# An antibody Fv against a toxin-antitoxin repressor

The target is the cytotoxic translational repressor of a toxin-antitoxin stability system. Its site is mainly helical, bordered by an N-terminal strand and several loops.

Target sequence: MKKVVTTPAVDLALRTLGPDEVRRIHAWFVHLANWDGDPFVRENSHALAEVPGVRVFRTSTDTRIFFTIEGDTITVLDVAKKQSIITTAAH

Starting Fv: VH: EVQLVESGGGLVQPGGSLRLSCAASGFTTYFYGPHWVRQAPGKGLEWVAEFYEGNREKYYADSVKGRFTISADTSKNTAYLQMNSLRAEDTAVYYCARGPGFDGDSPGGLQFEYWGQGTLVTVSS VL: DIQMTQSPSSLSASVGDRVTITCRASQSISYGLAWYQQKPGKAPKLLIYSAILLQSGVPSRFSGSRSGTDFTLTISSLQPEDFATYYCQQYYSVPLTFGQGTKVEIK

A model of the two together, with the target as the first chain:
């Protein structure tokens, strides 16, 4: 299992959400932690072309999780809804 | 080390009231909860209530909604369960429970890692 | 509300046996499941969290697995101290709910 960490901004944002939404997001963090053993996570994540090292995990809901992998550590950079995402991947 | 200590249990008549307390100590990080979980004699575990500190919202099992009120005093690290209109079926050991919270070191944090020893509430004439 | 159907309600086993306890969720709960052990007169003790992760200080003979909405607690070689009641609990959505429990007894 990989270690999953969040940025302080993500931590603060999660604390303002309702408990069921936080529980769903934490469950997705368990999916990320199981990166090596969970083909769903790998198959539904892709690298952002213009931002080296950053990936987006497209959950089975409308949630998108932006993260990096370095060794055994995954860093969650942002958690956003599908409709609020503005892509710059056209570079 | 984290400790949870319940108090306020006892014998009460049907229709009566009790207030339970759960004092928490030994915090080193943000913690999830508080929750109340009860267990009737010889029976399984039943979740009763949650005070969600993130948005200060309160959540209840249907069996206690309208009769029980959870609250928390963060300055004292103490949670409360005000129990009104008590019934015989409320007889149980009442536990407070908390998770370690989300501190960025692991994917968990919302599971009940910490439990008090429980306090017995008996509702009987 | 999410119902947790735990089975069996009780079982008899000998020291050294492999024991398997199952829970089925009435809807998807992802990895939002915990397993607890409880001995008479004591508070529950967390064994497994996030369906598959072993709690610190819990012996490695305990393991959890998930297949869709089916969850399993396995004790690979039952020890005398493992005779207890075991509960699954979903913590994916309020109201949080427990399985009915499984009492593991000496044969």
């Amino acid at each position: 299992m990989k270690k999953v960490v969040t940025t302080p901004a993500v931590d603060l944002a999660l604390r303002t959400l309702g408990p069921d939404e936080v529980r769903r997001i934490h469950a997705w963090f368990v999916h990320l932690a199981n990166w090596d053993g969970d083909p769903f996570v790998r198959e539904n994540s892709h690298a952002l072309a213009e931002v080296p090292g950053v990936r987006v995990f497209r959950t089975s809901t409308d949630t998108r999780i932006f993260f990096t992998i370095e060794g055994d550590t995954i860093t969650v950079l942002d958690v956003a809804k599908k409709q609020s995402i503005i892509t710059t991947a056209a570079h | 080390e984290v400790q949870l200590v319940e108090s306020g249990g006892g014998l009460v008549q049907p229709g009566g009231s009790l207030r339970l307390s759960c004092a928490a100590s030994g915090f080193t990080t943000y913690f999830y909860g508080p929750h109340w979980v009860r267990q009737a004699p010889g029976k399984g575990l039943e979740w009763v209530a949650e005070f969600y500190e993130g948005n200060r919202e309160k959540y209840y099992a249907d069996s206690v909604k309208g009769r029980f009120t959870i609250s928390a005093d963060t300055s004292k690290n103490t949670a409360y369960l005000q129990m009104n209109s008590l019934r015989a079926e409320d007889t149980a050991v009442y536990y407070c429970a908390r998770g370690p919270g989300f501190d960025g070191d692991s994917p968990g944090g919302l599971q009940f890692e910490y439990w008090g020893q429980g306090t017995l509430v008996t509702v009987s004439s | 509300d999410i119902q947790m159907t735990q089975s069996p309600s009780s079982l008899s086993a000998s020291v050294g046996d492999r024991v398997t306890i199952t829970c089925r969720a009435s809807q998807s709960i992802s990895y939002g499941l915990a397993w607890y052990q409880q001995k008479p007169g004591k508070a529950p003790k967390l064994l497994i969290y996030s369906a598959i992760l072993l709690q610190s200080g819990v012996p490695s003979r305990f393991s959890g697995s998930r297949s869709g909405t089916d969850f399993t607690l396995t004790i690979s070689s039952l020890q005398p101290e493992d005779f207890a009641t075991y509960y699954c609990q979903q913590y994916y959505s309020v109201p949080l709910t427990f399985g009915q429990g499984t009492k593991v007894e000496i044969k």

Structures and effects on binding are presumably reasonable estimates from a structure prediction model, and none has been measured. Numbering is sequential along each chain. Binder residues are marked VH or VL, and unmarked residues belong to the target. Each variant is made from, and compared with, the incumbent, the best design so far.

## VH CDR2, VH CDR3 and the VL loops

What happens with valine in place of VH Tyr52, alanine in place of VH Gly104 and arginine in place of VL Tyr31?

Prediction: The variant is inferior by the score. In the incumbent, VH Tyr52 hydrogen-bonds to the Leu17 backbone and rests on Gly18 and Pro19, VL Tyr31 lies against Val30 and His31, and VH Gly104 skims the strand. Losing two aromatic rings may be costly, but the variant cannot be placed reliably and no swap is isolated.

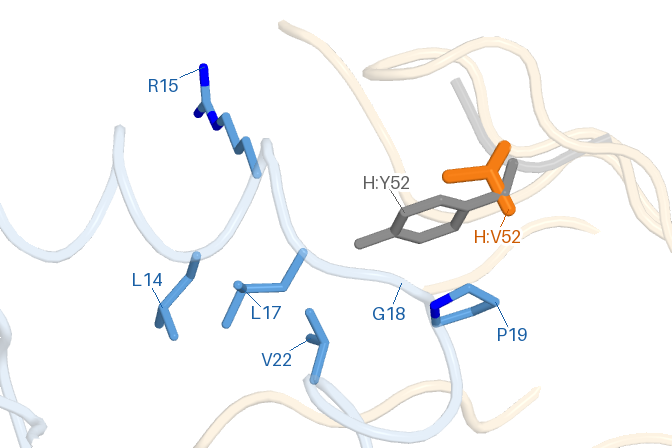
Valine (orange) in place of VH Tyr52 (gray), overlaid on the earlier pose, with target residues including Leu17, Gly18 and Pro19 in blue. Each close-up shows one of several predicted models, with close polar atoms joined by dashes; the description keeps to bonds found in a majority of the models.

How does proline in place of VH Tyr52 fare alone?

Prediction: It is expected to hurt. No dependable pose emerges, but proline has neither the hydroxyl nor the reach of tyrosine, so the bond to Leu17 and the cover over Gly18 and Pro19 probably suffer.

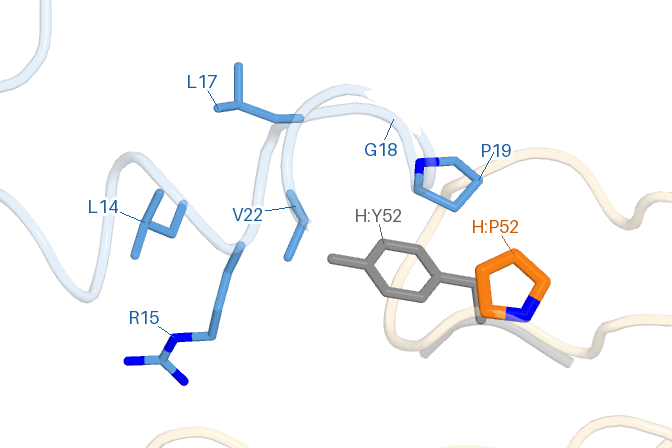
Proline in place of VH Tyr52, with Leu17, Gly18 and Pro19.

What about proline in place of VL Ser50, in CDR2?

Prediction: Predicted binding is reduced. The serine only grazes Val30 and the variant's placement is uncertain, so contacts do not explain this. Proline may strain the loop.

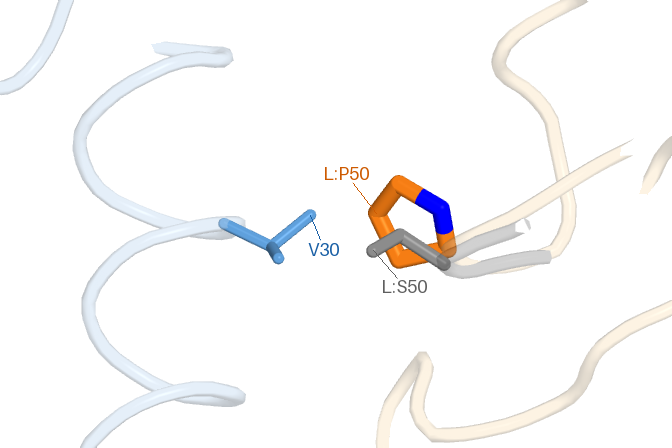
Proline in place of VL Ser50, overlaid on the earlier pose near Val30.

What follows from isoleucine in place of VH Phe102, with arginine in place of VL Tyr31?

Prediction: By the score, this pair is inferior. The VH phenylalanine sits against Leu14 and His26, and the VL tyrosine against Val30 and His31. Flat rings may suit these surfaces better than branched or charged side chains, though there is no trustworthy pose and either swap could be responsible.

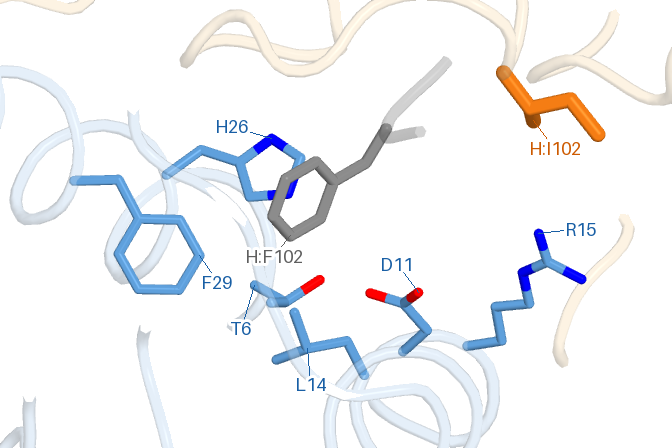
Isoleucine in place of VH Phe102, overlaid on the earlier pose with Leu14, His26 and Phe29.

How does the Fv respond to glutamate in place of VH Tyr52, methionine in place of VL Ile52 and serine in place of VL Leu53?

Prediction: Together they are expected to hurt. In the incumbent, VL Ile52 leans on Met1, which VL Leu53 only brushes. The variant has no settled pose, but losing the VH tyrosine's contacts from Leu17 to Pro19 is again a plausible cause.

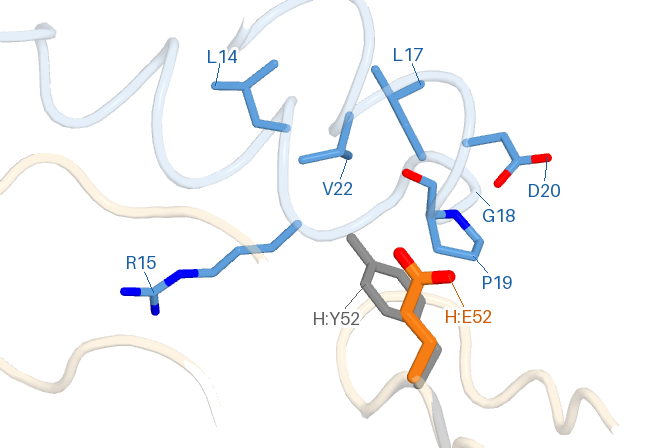
Glutamate in place of VH Tyr52, overlaid on the earlier pose with Leu17, Pro19 and Asp20.

What comes of glycine in place of VH Asp105, leucine in place of VL Gly32 and tyrosine in place of VL Leu53?

Prediction: Predicted binding is improved, and all three swaps enter the incumbent. VL Gly32 in CDR1 had no stable contact, whereas leucine packs against Arg23 and Ala27. VH Gly105 gives up a salt bridge to Lys3 and only skims the strand, while VL Tyr53 lightly touches Met1 and Val30. Filling space beside the helix with a nonpolar side chain seems the likeliest benefit, although this variant cannot separate the three.

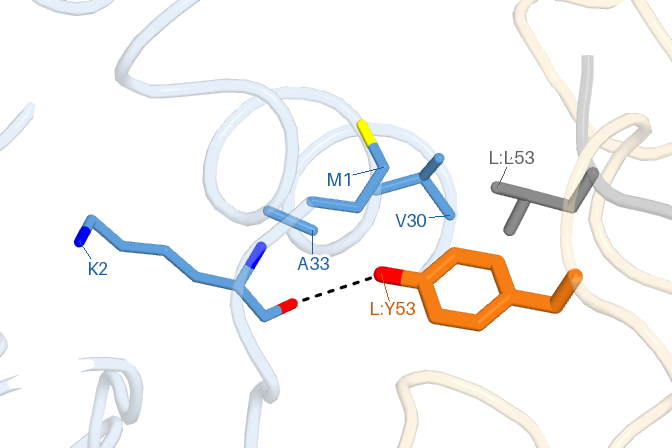
Tyrosine in place of VL Leu53, with Met1, Val30 and Ala33.

## Around Pro19, Asp20 and the helix arginines

What does valine in place of VH Glu50, in CDR2, do?

Prediction: It is far inferior by the score. The glutamate forms a salt bridge with Arg23, which valine cannot supply. The variant has no reliable pose, so blaming the missing charge is an inference.

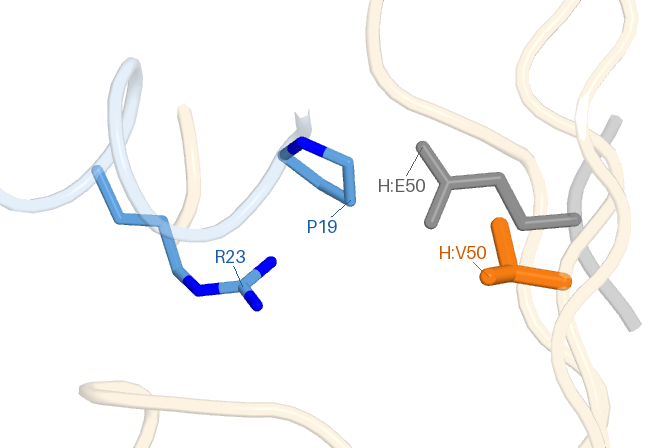
Valine in place of VH Glu50, with Pro19 and Arg23.

How do lysine in place of VH Gly105 and aspartate in place of VL Ser93 fare together?

Prediction: Predicted binding is reduced. The VL serine only brushed Asp20 and Arg23. Aspartate gains a salt bridge to Arg24 but also presses against the negatively charged Asp20, while the VH lysine merely grazes Lys3. Repulsion may outweigh both the bridge and a new contact between VL Tyr31 and Trp28.

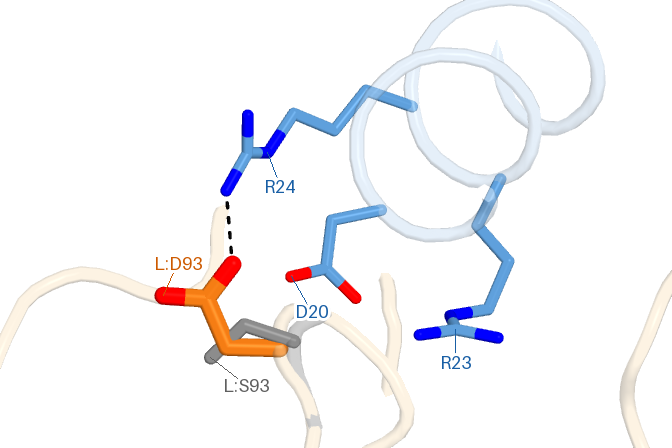
Aspartate in place of VL Ser93, with Asp20, Arg23 and Arg24, and the earlier binder overlaid on the new pose.

And proline in place of VH Glu50?

Prediction: This swap is expected to hurt greatly. Like valine, proline cannot pair with Arg23 and yields no credible pose. It may also distort the local backbone.

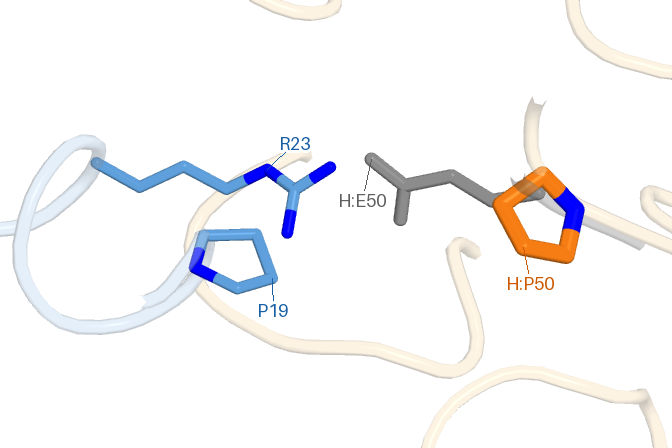
Proline in place of VH Glu50, overlaid on the earlier pose with Pro19 and Arg23.

What results from asparagine in place of VH Tyr52, leucine in place of VL Ser50 and tryptophan in place of VL Tyr92?

Prediction: Predicted binding is sharply reduced. The swaps remove the ring over Gly18 and Pro19, add bulk near Val30 and enlarge the ring lying on Arg24. With the variant's placement unresolved, any of these could contribute.

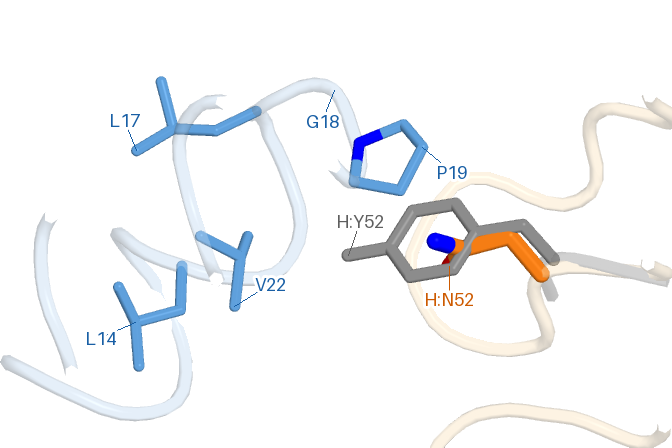
Asparagine in place of VH Tyr52, with Leu17, Gly18 and Pro19.

What about phenylalanine in place of VH Tyr32, glutamate in place of VH Gly108 and arginine in place of VL Tyr91?

Prediction: The combination is much inferior by the score. In the incumbent, VH Tyr32 meets Val22, VH Gly108 skims His26, and VL Tyr91 makes a backbone hydrogen bond to Arg23. A positive charge beside Arg23 or crowding near His26 could be at fault, but no firm pose is available to tell.

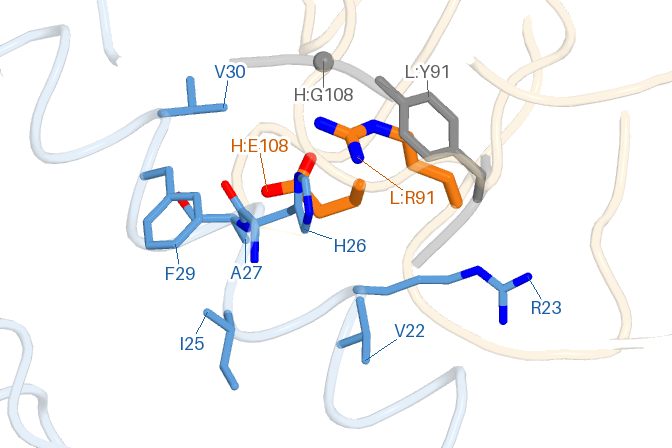
Glutamate in place of VH Gly108 and arginine in place of VL Tyr91, overlaid on the earlier pose with Val22, Arg23 and His26.

What is the effect of lysine in place of VL Val94, in CDR3?

Prediction: It is expected to help and is carried forward. The backbone hydrogen bond to Asp20 remains, and lysine adds a salt bridge to the same residue, suggesting that a complementary charge suits this spot. Elsewhere, VH Glu50 meets Pro19, VL Tyr53 hydrogen-bonds to Asn34, and VL Ser93 does so to Arg24.

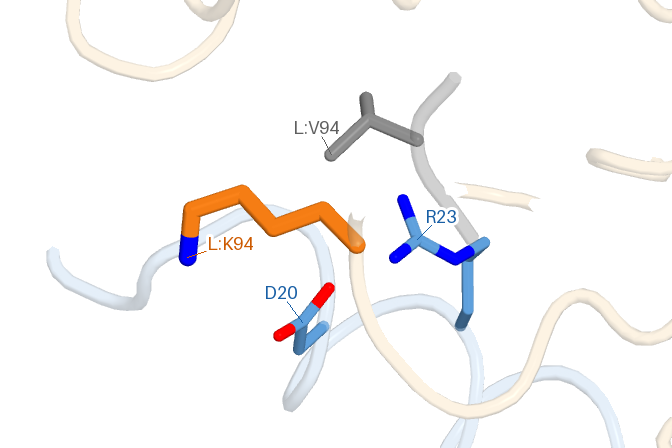
Lysine in place of VL Val94, with Asp20 and Arg23.

## The flanks near Trp28 and Arg15

How does the design fare with aspartate in place of VL Ser30 and phenylalanine in place of VL Leu96?

Prediction: It is far superior by the score and becomes the incumbent. Both old side chains made only glancing contact. Now VL Asp30 lies against Trp28 and hydrogen-bonds to Ser60, while VL Phe96 packs against Arg23, where a ring can interact favorably with the positive charge.

VH Phe31 also gains contacts with Arg15, Val22 and His26. Meanwhile VH Tyr32 leaves Val22, and VH Glu50 loses both Pro19 and its bridge to Arg23. Broader packing may more than repay those losses, but neither swap can be credited alone.

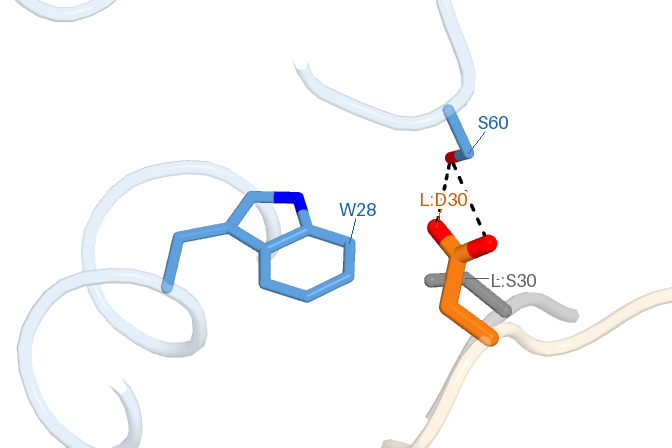
Aspartate in place of VL Ser30, with Trp28 and Ser60.

What does proline in place of VH Asn55, in CDR2, bring?

Prediction: Predicted binding is reduced. A faint contact with Pro19 disappears, and VH Phe31 loses Val22 and His26, although VL Lys94 regains a bridge to Asp20 that had lapsed. Proline may reshape the loop and disturb neighboring packing.

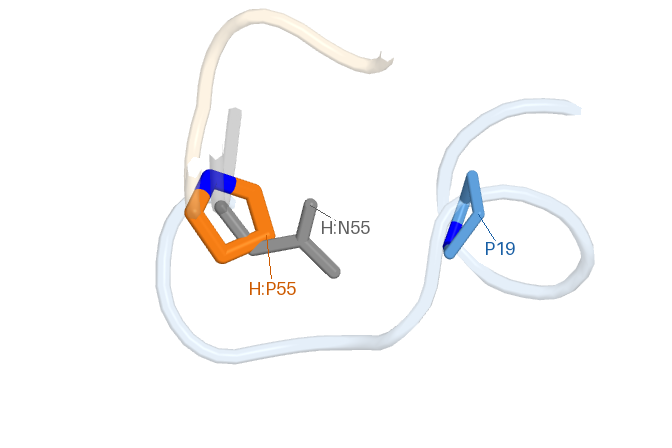
Proline in place of VH Asn55, with Pro19.

What happens with threonine in place of VH Ser106, phenylalanine in place of VL Asp30 and asparagine in place of VL Tyr49?

Prediction: These swaps are expected to hurt badly. Phenylalanine cannot reproduce the aspartate's hydrogen bond to Ser60, and asparagine removes a framework ring resting on Val30. The VH serine only brushed Met1 and Val4, so the VL swaps seem likelier causes, though the variant cannot be positioned with confidence.

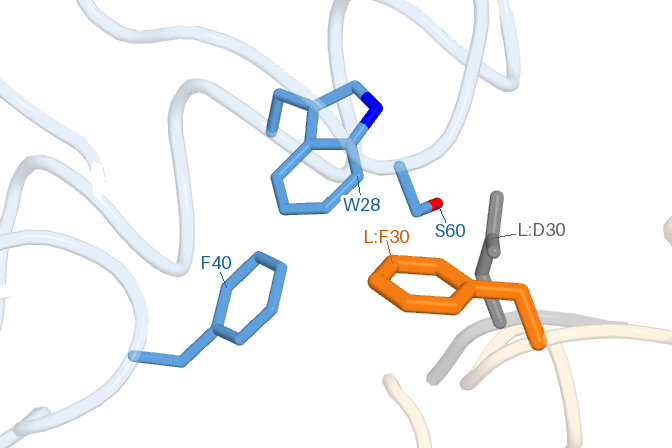
Phenylalanine in place of VL Asp30, with Trp28, Phe40 and Ser60.

How do glutamate in place of VH Gly54 and lysine in place of VH Tyr59 compare with the incumbent?

Prediction: The pair is inferior by the score. Glutamate turns a slight touch on Arg15 into a salt bridge, but lysine loses the tyrosine's hold on Pro19, and VH Phe31 leaves Arg15, Val22 and His26. VH Glu57 reaches Pro19, VH Phe102 reaches Val4, and VL Lys94 bridges to Asp20, yet these gains apparently fall short of the lost aromatic packing.

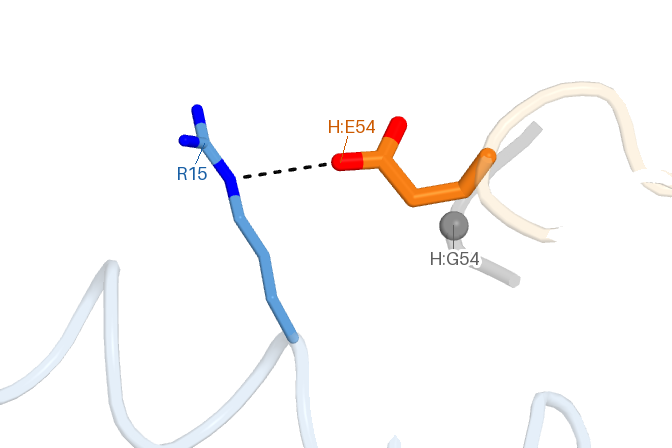
Glutamate in place of VH Gly54, with Arg15.

## The helix face at Arg23, Arg24 and Ala27

What follows from aspartate in place of VL Leu32?

Prediction: Predicted binding is greatly reduced. Leucine nestles against Arg23, Arg24 and Ala27, whereas aspartate scarcely reaches Ala27. VH Phe31 loses Arg15 and Val22, and VL Ser50 loses His31, although salt bridges return at VH Glu50 and VL Lys94. Despite the two arginines, this patch seems to favor a nonpolar partner, perhaps for their hydrocarbon stems and the alanine methyl.

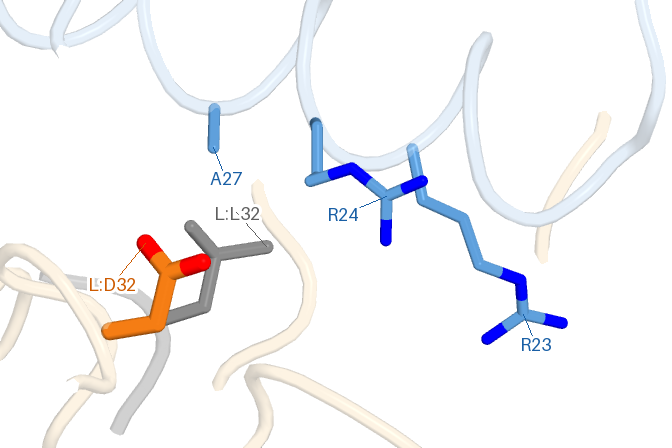
Aspartate in place of VL Leu32, with Arg23, Arg24 and Ala27.

What about glycine in place of VL Tyr92, in CDR3?

Prediction: By the score, it is far inferior. Tyrosine lies along Arg24 and makes backbone hydrogen bonds to Arg23 and Arg24, while glycine keeps only faint contacts. Hydrogen bonds from VL Tyr91 to Arg23 and VL Ser93 to Arg24 vanish too. Salt bridges from VH Glu50 to Arg23 and VL Asp30 to Arg24 appear but do not compensate. The tyrosine probably helps hold the loop in its bonding shape.

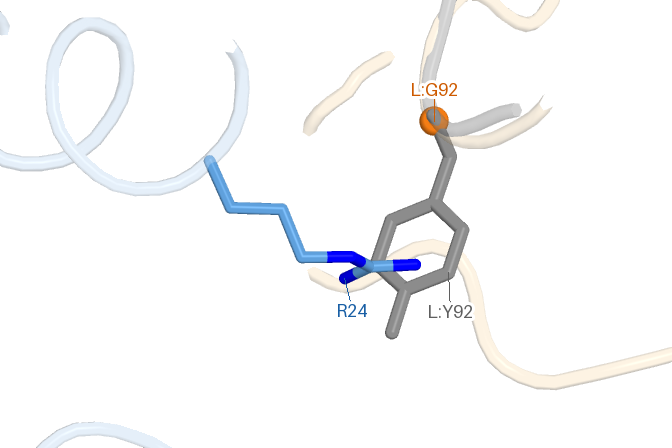
Glycine in place of VL Tyr92, with Arg24.

## The whole interface

The best design carries VH Gly105 and VL Asp30, Leu32, Tyr53, Lys94 and Phe96. It is far superior to the start by the score, and its interface is predicted with confidence.

Final Fv: VH: EVQLVESGGGLVQPGGSLRLSCAASGFTTYFYGPHWVRQAPGKGLEWVAEFYEGNREKYYADSVKGRFTISADTSKNTAYLQMNSLRAEDTAVYYCARGPGFDGGSPGGLQFEYWGQGTLVTVSS VL: DIQMTQSPSSLSASVGDRVTITCRASQSIDYLLAWYQQKPGKAPKLLIYSAIYLQSGVPSRFSGSRSGTDFTLTISSLQPEDFATYYCQQYYSKPFTFGQGTKVEIK

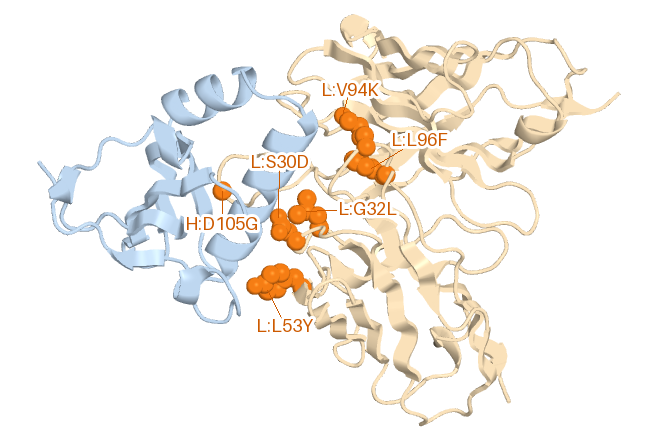
The final complex, with the target pale blue, the binder pale orange and side chains that differ from the start as orange spheres.

The predictions favor nonpolar and aromatic packing along the helix face at Arg23, Arg24 and Ala27. Single swaps give the clearest support for leucine at VL 32 and tyrosine at VL 92. The ring of VL Phe96 and the backbone of VL Tyr91 add contacts to Arg23.

At the edges, they favor lysine at VL 94 near Asp20, although its salt bridge comes and goes, and aspartate at VL 30 beside Trp28 and Ser60, a swap introduced only alongside VL Phe96. On the VH side, they favor keeping the rings of VH Tyr52 and VH Tyr59 over Pro19, and VH Phe31 against Arg15, Val22 and His26. VH Glu50 also seems worth retaining, since both replacements are expected to hurt greatly, even though its bridge is absent from the final model.

The predictions disfavor proline at the CDR2 positions tried, an acid at VL 32 or crowded against Asp20, and giving up established packing for extra salt bridges.